The target is a DUF6378 domain-containing protein from Hyphomicrobiales.

Target sequence: MKAGKIIGSAATLVGGDRQEAYGLDPMPGFARIALLWNGLLAVAGKAPKRPIDEHDVAQMMVSLKQARAYTGPLRLDHYIDEAGWAALAGEAASRLRGAYIKPDGDAV

Starting minibinder: DDDEDEELMDILEDLRELAESSDDEDDEEELAKGLMALFKAAGLPGVSPSVVKKLVKKARSKNLVGALIDLMEIVDKYFEGDDFFDEDDDD

This is the structural model for those sequences.
């Protein structure tokens, strides 16, 4: 499978503009998914002082897919999913740190 | 949506308090109920109670890494295609 097809498949998984225009929300609040991590850490008595956020979750999902790619038979789904989670990590980082990333329109 | 986030943080804090004070057999059941509320709020209401109870047992039994991996797989399946009705290995 070529890299462009992998990226296209990942774009489909992350929900794309068509699903949003259709009125369906394929992401049930990605920040709310981070609460599952915080909840499970709390259950274990190991809740961190700085709560897990959606960027942390997406990065951990990237790591999961990397581990799966190394430990089982070849499955291109792991690479498609890794690319999708990396894109979600970038989106989360942009939302959480958006004041740092500026458009280049300010350049003199 | 800020009010919803505060309610969810209250649920999370209640879980923390329960986990810190858990000396009773009933605590795992209450922990599972609290975690189920977070699953519902996160948009995964179809997750089975038995799956959530297993997560609680793993997290409480010093297998936190195993529990986190299981959680990642649940979330992974959610994003792959909304196939949430499958909870246990009953088959």
């Amino acid at each position: 499978m070529k890299a462009g097809k992998i990226i296209g498949s990942a774009a489909t998984l992350v929900g794309g503009d068509r699903q949003e225009a259709y009125g369906l929300d394929p992401m049930p609040g990605f920040a709310r998914i981070a609460l599952l991590w915080n909840g499970l850490l709390a259950v274990a008595g190991k809740a961190p002082k700085r709560p897990i956020d959606e960027h942390d979750v997406a990065q951990m999902m990237v790591s999961l897919k990397q581990a799966r790619a190394y430990t089982g038979p070849l499955r291109l789904d792991h690479y498609i999913d890794e690319a999708g989670w990396a894109a979600l990590a970038g989106e989360a980082a942009s939302r959480l740190r958006g004041a740092y990333i500026k458009p280049d329109g300010d350049a003199v | 949506d800020d009010d919803e986030d505060e309610e969810l943080m209250d649920i999370l804090e209640d879980l923390r308090e329960l986990a810190e004070s858990s000396d009773d057999e009933d605590d795992e059941e209450e922990l599972a109920k609290g975690l189920m509320a977070l699953f519902k709020a996160a948009g995964l209401p179809g997750v089975s109670p038995s799956v959530v109870k297993k997560l609680v047992k793993k997290a409480r039994s010093k297998n936190l890494v195993g529990a986190l991996i299981d959680l990642m797989e649940i979330v992974d399946k959610y994003f792959e295609g909304d196939d949430f009705f499958d909870e246990d290995d009953d088959d």

Every structure and every effect on binding described here is a computed prediction, not a measurement.

The first variant makes Leu15→Val in the binder's helix 1 and Ala42→Asp in helix 2, and the modelled interface deteriorates. Position 15 stays marginal. Asp42 trades alanine's contacts with target Ile33 and Leu36 for a salt bridge to target Arg32, while binder Asp5 loses its own bridge there. The new charge may simply displace an existing pairing. The starting design remains the parent, the design on which changes are made.

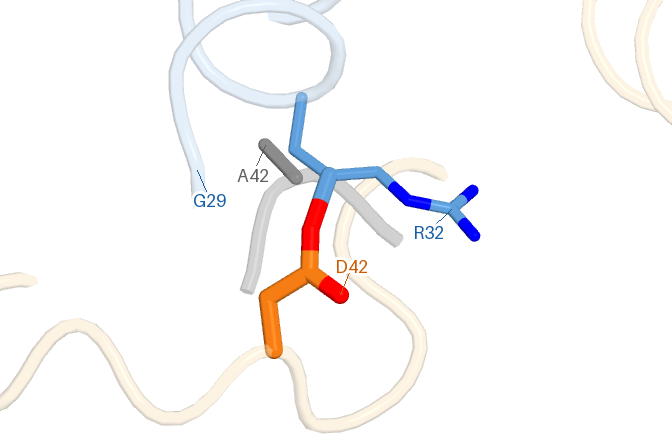
Ala42→Asp near target Gly29 and Arg32, with the old binder laid onto the new pose (old side chain gray, new orange, target blue). In every panel, a dashed line is a polar contact in that particular model; the text follows the consensus of the predictions, so the two can differ.

Glu4→Gln in helix 1 and Leu68→Phe in helix 4 are together predicted to stabilize the complex. Gln4 still lies against target Arg32, without the salt bridge. Where Leu68 only grazed target Trp37, Leu40 and Leu41, the larger ring settles against them and reaches Ile52. Filling this hydrophobic patch is the likelier cause, though neither change is tested alone. This variant becomes the parent.

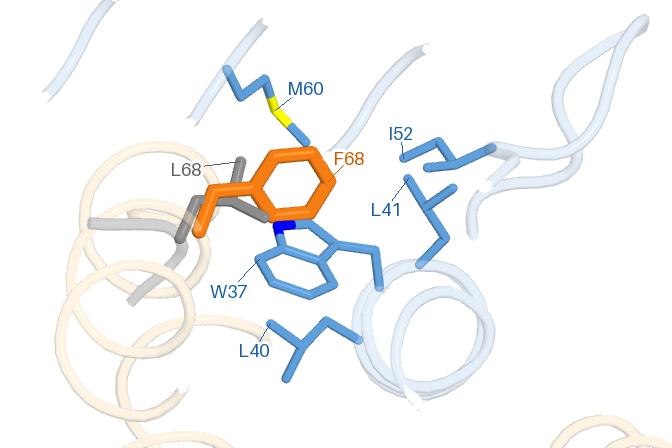
Leu68→Phe among target Trp37, Leu40, Leu41, Ile52 and Met60.

With Asp1→Ser and Asp2→Met at the binder's N-terminus, the modelled interface improves. Position 1 skims target Arg32 before and after, and position 2 has no lasting partner, so the contacts don't explain the gain. Both changes carry forward into the new parent.

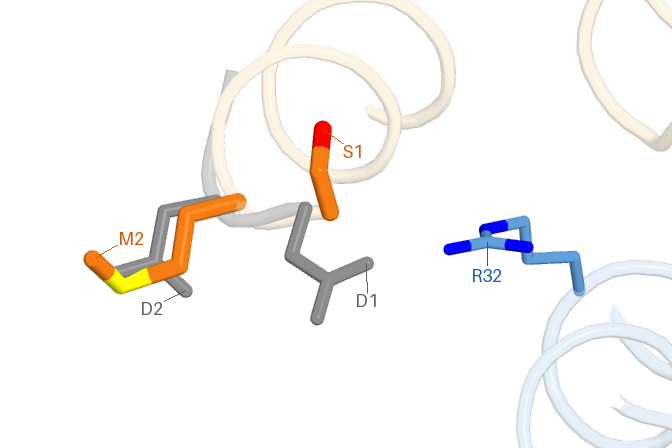
Asp1→Ser and Asp2→Met, with target Arg32.

Leu8→Met in helix 1 and Glu80→Trp in helix 4 leave predicted stability about the same. Met8 keeps leucine's contacts with target Arg32 and Leu35. Trp80 removes a negative charge near target Asp81 and spreads over that residue, Leu13, Val14, Gly84 and Trp85. The added contact brings no evident net benefit, and the parent stays.

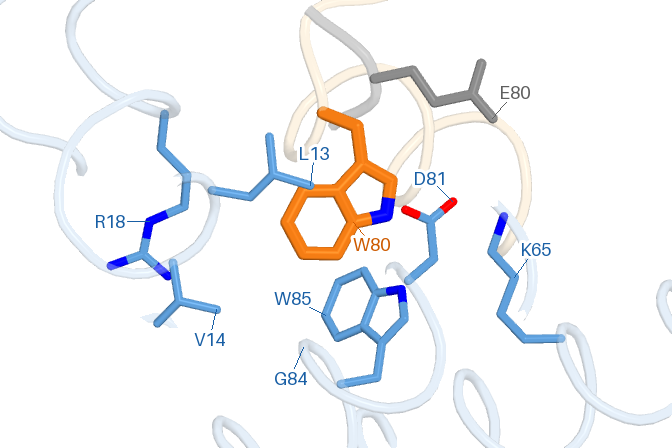
Glu80→Trp with target Leu13, Val14, Asp81, Gly84 and Trp85.

Pairing Asp5→Glu with Leu8→Met, both in helix 1, is predicted to destabilize the complex severely. Glu5 gives up aspartate's salt bridge to target Arg32 and rests on target Leu35, while Met8 adds target Leu36 to its neighbors. Since Met8 was tolerated alongside Trp80, suspicion falls on the longer acid, which keeps the charge but alters its reach.

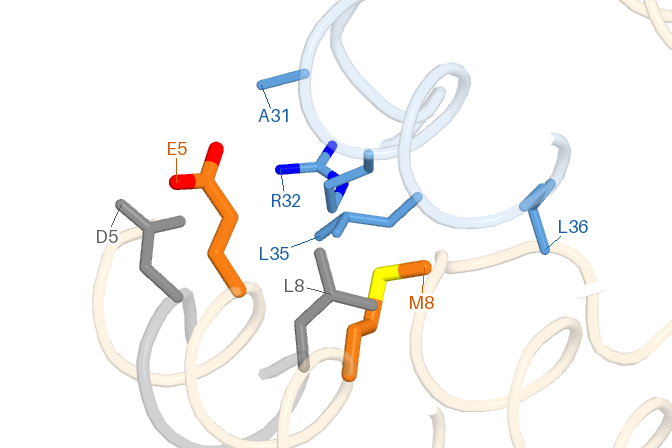
Leu8→Met and Asp5→Glu near target Ala31, Arg32, Leu35 and Leu36.

When Leu8→Met comes with Phe68→Met, the modelled interface deteriorates. Position 8 keeps its partners. Met68 touches target Trp37 and Met60 but lets go of Leu40, Leu41 and Ile52, suggesting that a flexible chain covers this patch less well than a broad ring.

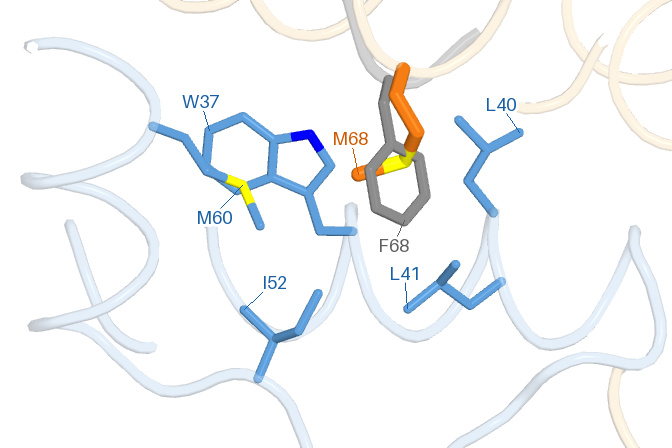
Phe68→Met among target Trp37, Leu40, Leu41, Ile52 and Met60.

Asp5→Glu plus Phe79→Leu, in helix 4, is predicted to destabilize the complex. Glu5 again loses the bridge to target Arg32, this time meeting target Met27. Leu79 retains phenylalanine's contact with target Trp85 but not Ile33. Either loss could matter.

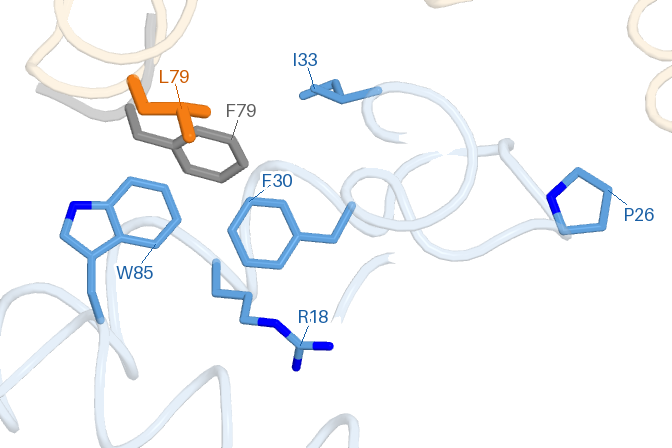
Phe79→Leu with target Arg18, Pro26, Phe30, Ile33 and Trp85.

The next variant carries Leu71→Arg and Phe79→Met in helix 4, and the modelled interface deteriorates sharply. The binder can no longer be placed reliably. In the parent, Leu71 nestles against target Leu36, Trp37 and Leu40, and Phe79 against target Ile33 and Trp85. Burying arginine's charge in such greasy surroundings is probably costly, though losing the ring may contribute.

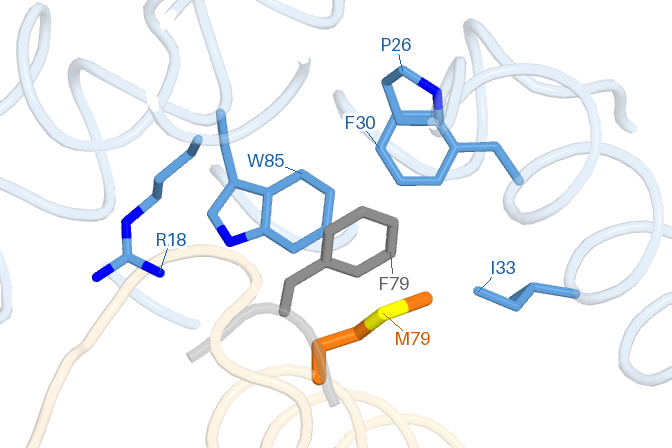
Phe79→Met with target Arg18, Pro26, Phe30, Ile33 and Trp85.

In helix 2, Leu38→Met and Ala42→Lys make little difference to predicted stability. Both positions leave target Leu36, and Lys42 forms a backbone hydrogen bond with target Arg32. The binder shifts, losing its Asp5 salt bridge while its Leu8 and Met9 find target Pro51. Gains may offset losses, and the variant is not adopted.

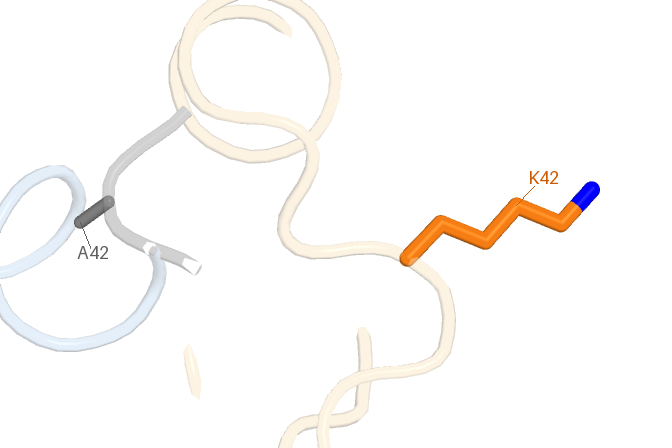
Ala42→Lys, with the old binder laid onto the new pose.

Leu8→Gly in helix 1 with Ala67→Glu in helix 4 is predicted to destabilize the complex greatly. No trustworthy arrangement emerges, so only the parent offers clues. Glycine removes the side chain that lay against target Arg32 and Leu35, and tends to loosen helices. Glutamate puts a charge where alanine brushed the target's nonpolar Leu40. Either could be responsible.

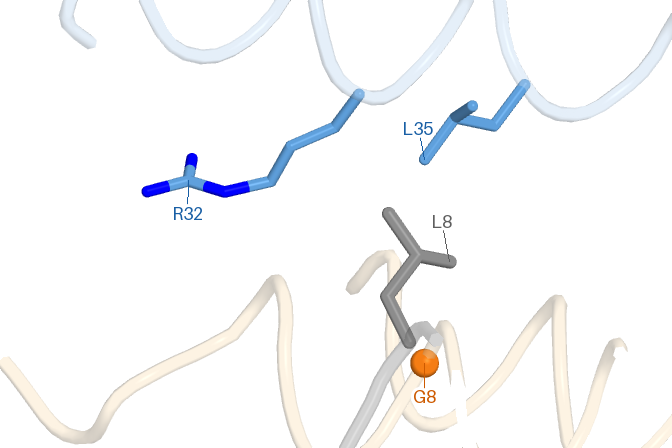
Leu8→Gly near target Arg32 and Leu35, with the variant laid onto the parent's pose.

After the binder changes Leu35→Lys in helix 2 and Leu55→Val in helix 3, the modelled interface deteriorates drastically. The binder's placement is again uncertain. Its Leu35 had covered target Gly39, while its Leu55 only skimmed target Leu40. Glycine lets a neighboring helix come close, and a lysine there would plausibly be cut off from water.

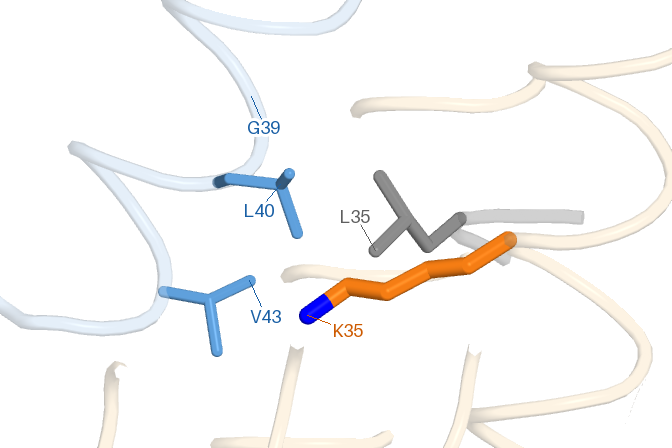
Leu35→Lys beside target Gly39, Leu40 and Val43.

Leu38→Tyr and Phe39→Leu, neighbors in helix 2, are predicted to destabilize the complex strongly. Both original residues lean on target Leu36. Leu39 still does, but Tyr38 moves to target Leu35 and Gly39, hydrogen bonding to the former's backbone. Binder Asp5 and Leu8 lose target Arg32, so accommodating the pair seems to disturb helix 1 too.

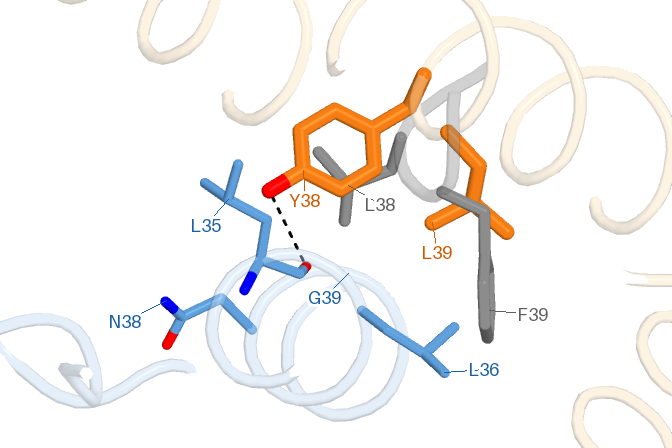
Leu38→Tyr and Phe39→Leu near target Leu35, Leu36, Asn38 and Gly39, with the old binder laid onto the new pose.

Combine Phe39→Lys in helix 2 with Ala59→Leu in helix 3, and the modelled interface deteriorates steeply. Lys39 leaves target Leu36 without finding a steady partner, and position 59 moves from target Val43 to Leu40. The whole binder shifts, breaking contacts made by its Asp5 and Leu8. Lost hydrophobic cover and added bulk may both play a part.

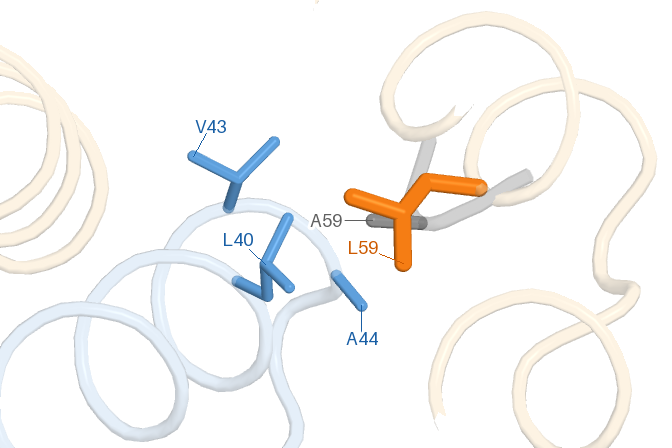
Ala59→Leu beside target Leu40, Val43 and Ala44.

Ala19→Leu in helix 1 and Leu71→Met in helix 4 are predicted to destabilize the complex by a wide margin. Locally, little looks amiss: Leu19 firms up a faint contact with target Val43, and Met71 keeps target Leu36, Trp37 and Leu40. Elsewhere, binder Arg16 leaves target Ala42 and binder Arg60 loses its hydrogen bond to target Val43, hinting that the helices sit less well.

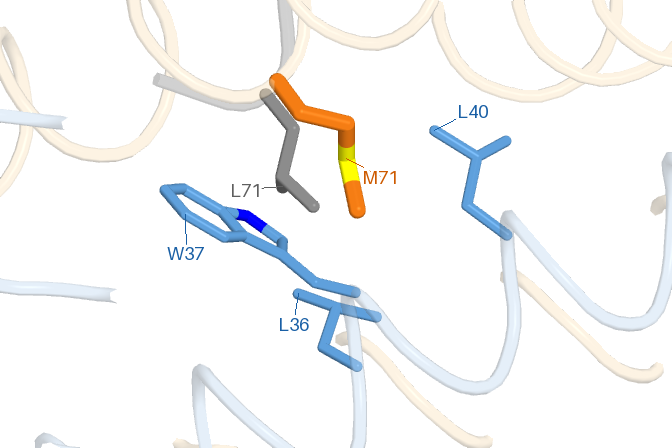
Leu71→Met against target Leu36, Trp37 and Leu40.

With Met72→Ser in helix 4 and Phe85→Leu in the binder's tail, the modelled interface deteriorates. Methionine lay against target Trp37, Met60 and Met61, whereas small, polar serine hardly reaches the surface. Leu85 gains a contact with target Asp77, apparently too little to compensate.

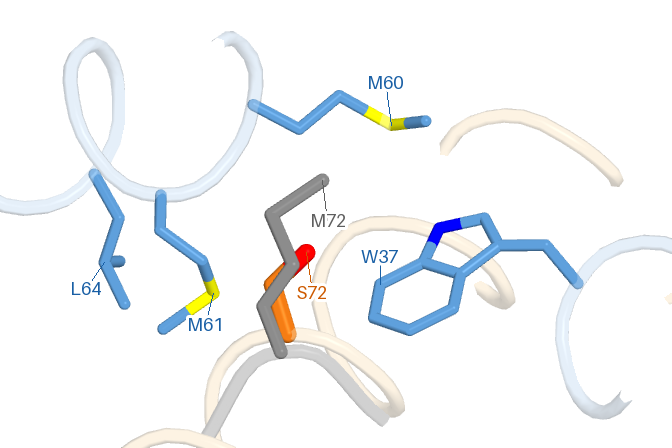
Met72→Ser with target Trp37, Met60, Met61 and Leu64.

A variant with Val56→Asn and Arg60→Gln in helix 3 is predicted to destabilize the complex severely. Both positions face target Val43. Asn56 keeps only a trace of valine's contact, and Gln60 still touches Val43 but lacks arginine's hydrogen bond to its backbone. The loosened hold there is a likely cause.

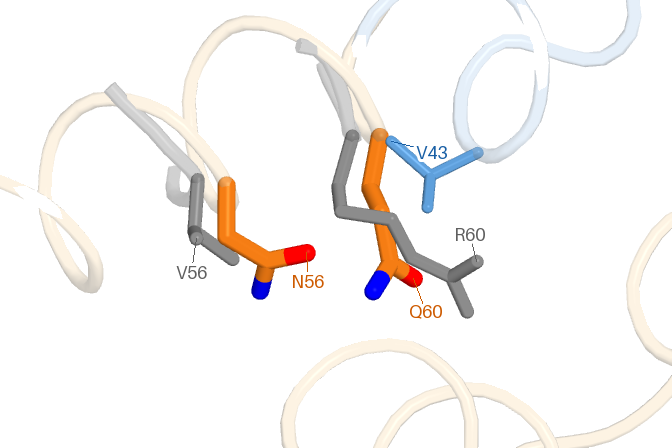
Arg60→Gln and Val56→Asn around target Val43.

Ala59→Ser in helix 3 joins Leu71→Met, and the modelled interface deteriorates greatly. Ser59 keeps target Val43 and adds Ala44, while Met71 retains leucine's partners. However, binder Asp5 loses its salt bridge, binder Leu64 leaves target Leu40, and binder Met72 leaves target Met61. Both Met71 variants fare badly, which suggests that leucine's branched shape matters, although neither isolates it.

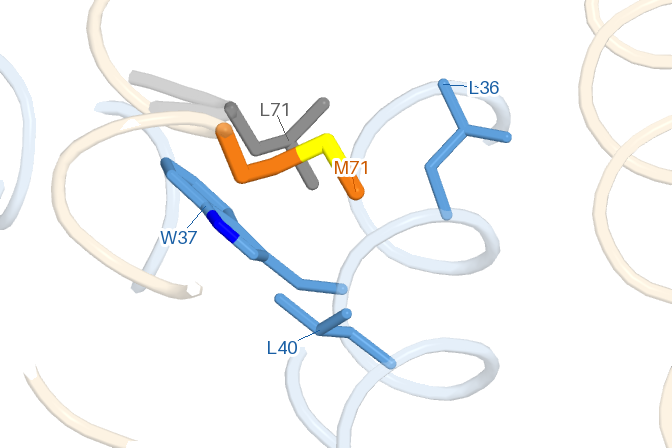
Leu71→Met with target Leu36, Trp37 and Leu40.

The best design overall is the third variant, carrying Asp1→Ser, Asp2→Met, Glu4→Gln and Leu68→Phe. Its modelled interface improves on the start and is predicted with confidence.

Final sequence: SMDQDEELMDILEDLRELAESSDDEDDEEELAKGLMALFKAAGLPGVSPSVVKKLVKKARSKNLVGAFIDLMEIVDKYFEGDDFFDEDDDD

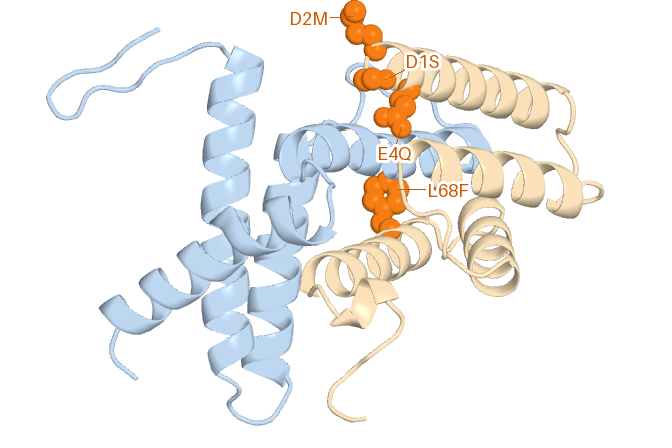
The final complex, with the target pale blue, the binder pale orange and side chains that differ from the start as orange spheres.

For this target, the predictions favor close hydrophobic cover of the helix bearing Ile33, Leu36, Trp37, Leu40 and Val43. The binder's helix 4 supplies much of it, with an aromatic ring at 68, leucine at 71, methionine at 72 and phenylalanine at 79. Nonpolar binder residues at 8, 35, 38, 39 and 56, with a small alanine at 59, extend that surface. Around it, the favored design pairs Asp5 with target Arg32, Arg60 with the backbone of target Val43, and the untested Asp76 with target Lys65 and Arg68. Serine and methionine are also preferred to the aspartates at the binder's N-terminus, for unclear reasons.

Because changes came in pairs, preferences at single positions remain inferences. Still, the predictions favor keeping charge away from binder positions 35, 39, 67 and 71, avoiding tiny side chains at 8 and 72, and treating even mild changes such as Asp5→Glu and Leu71→Met with caution.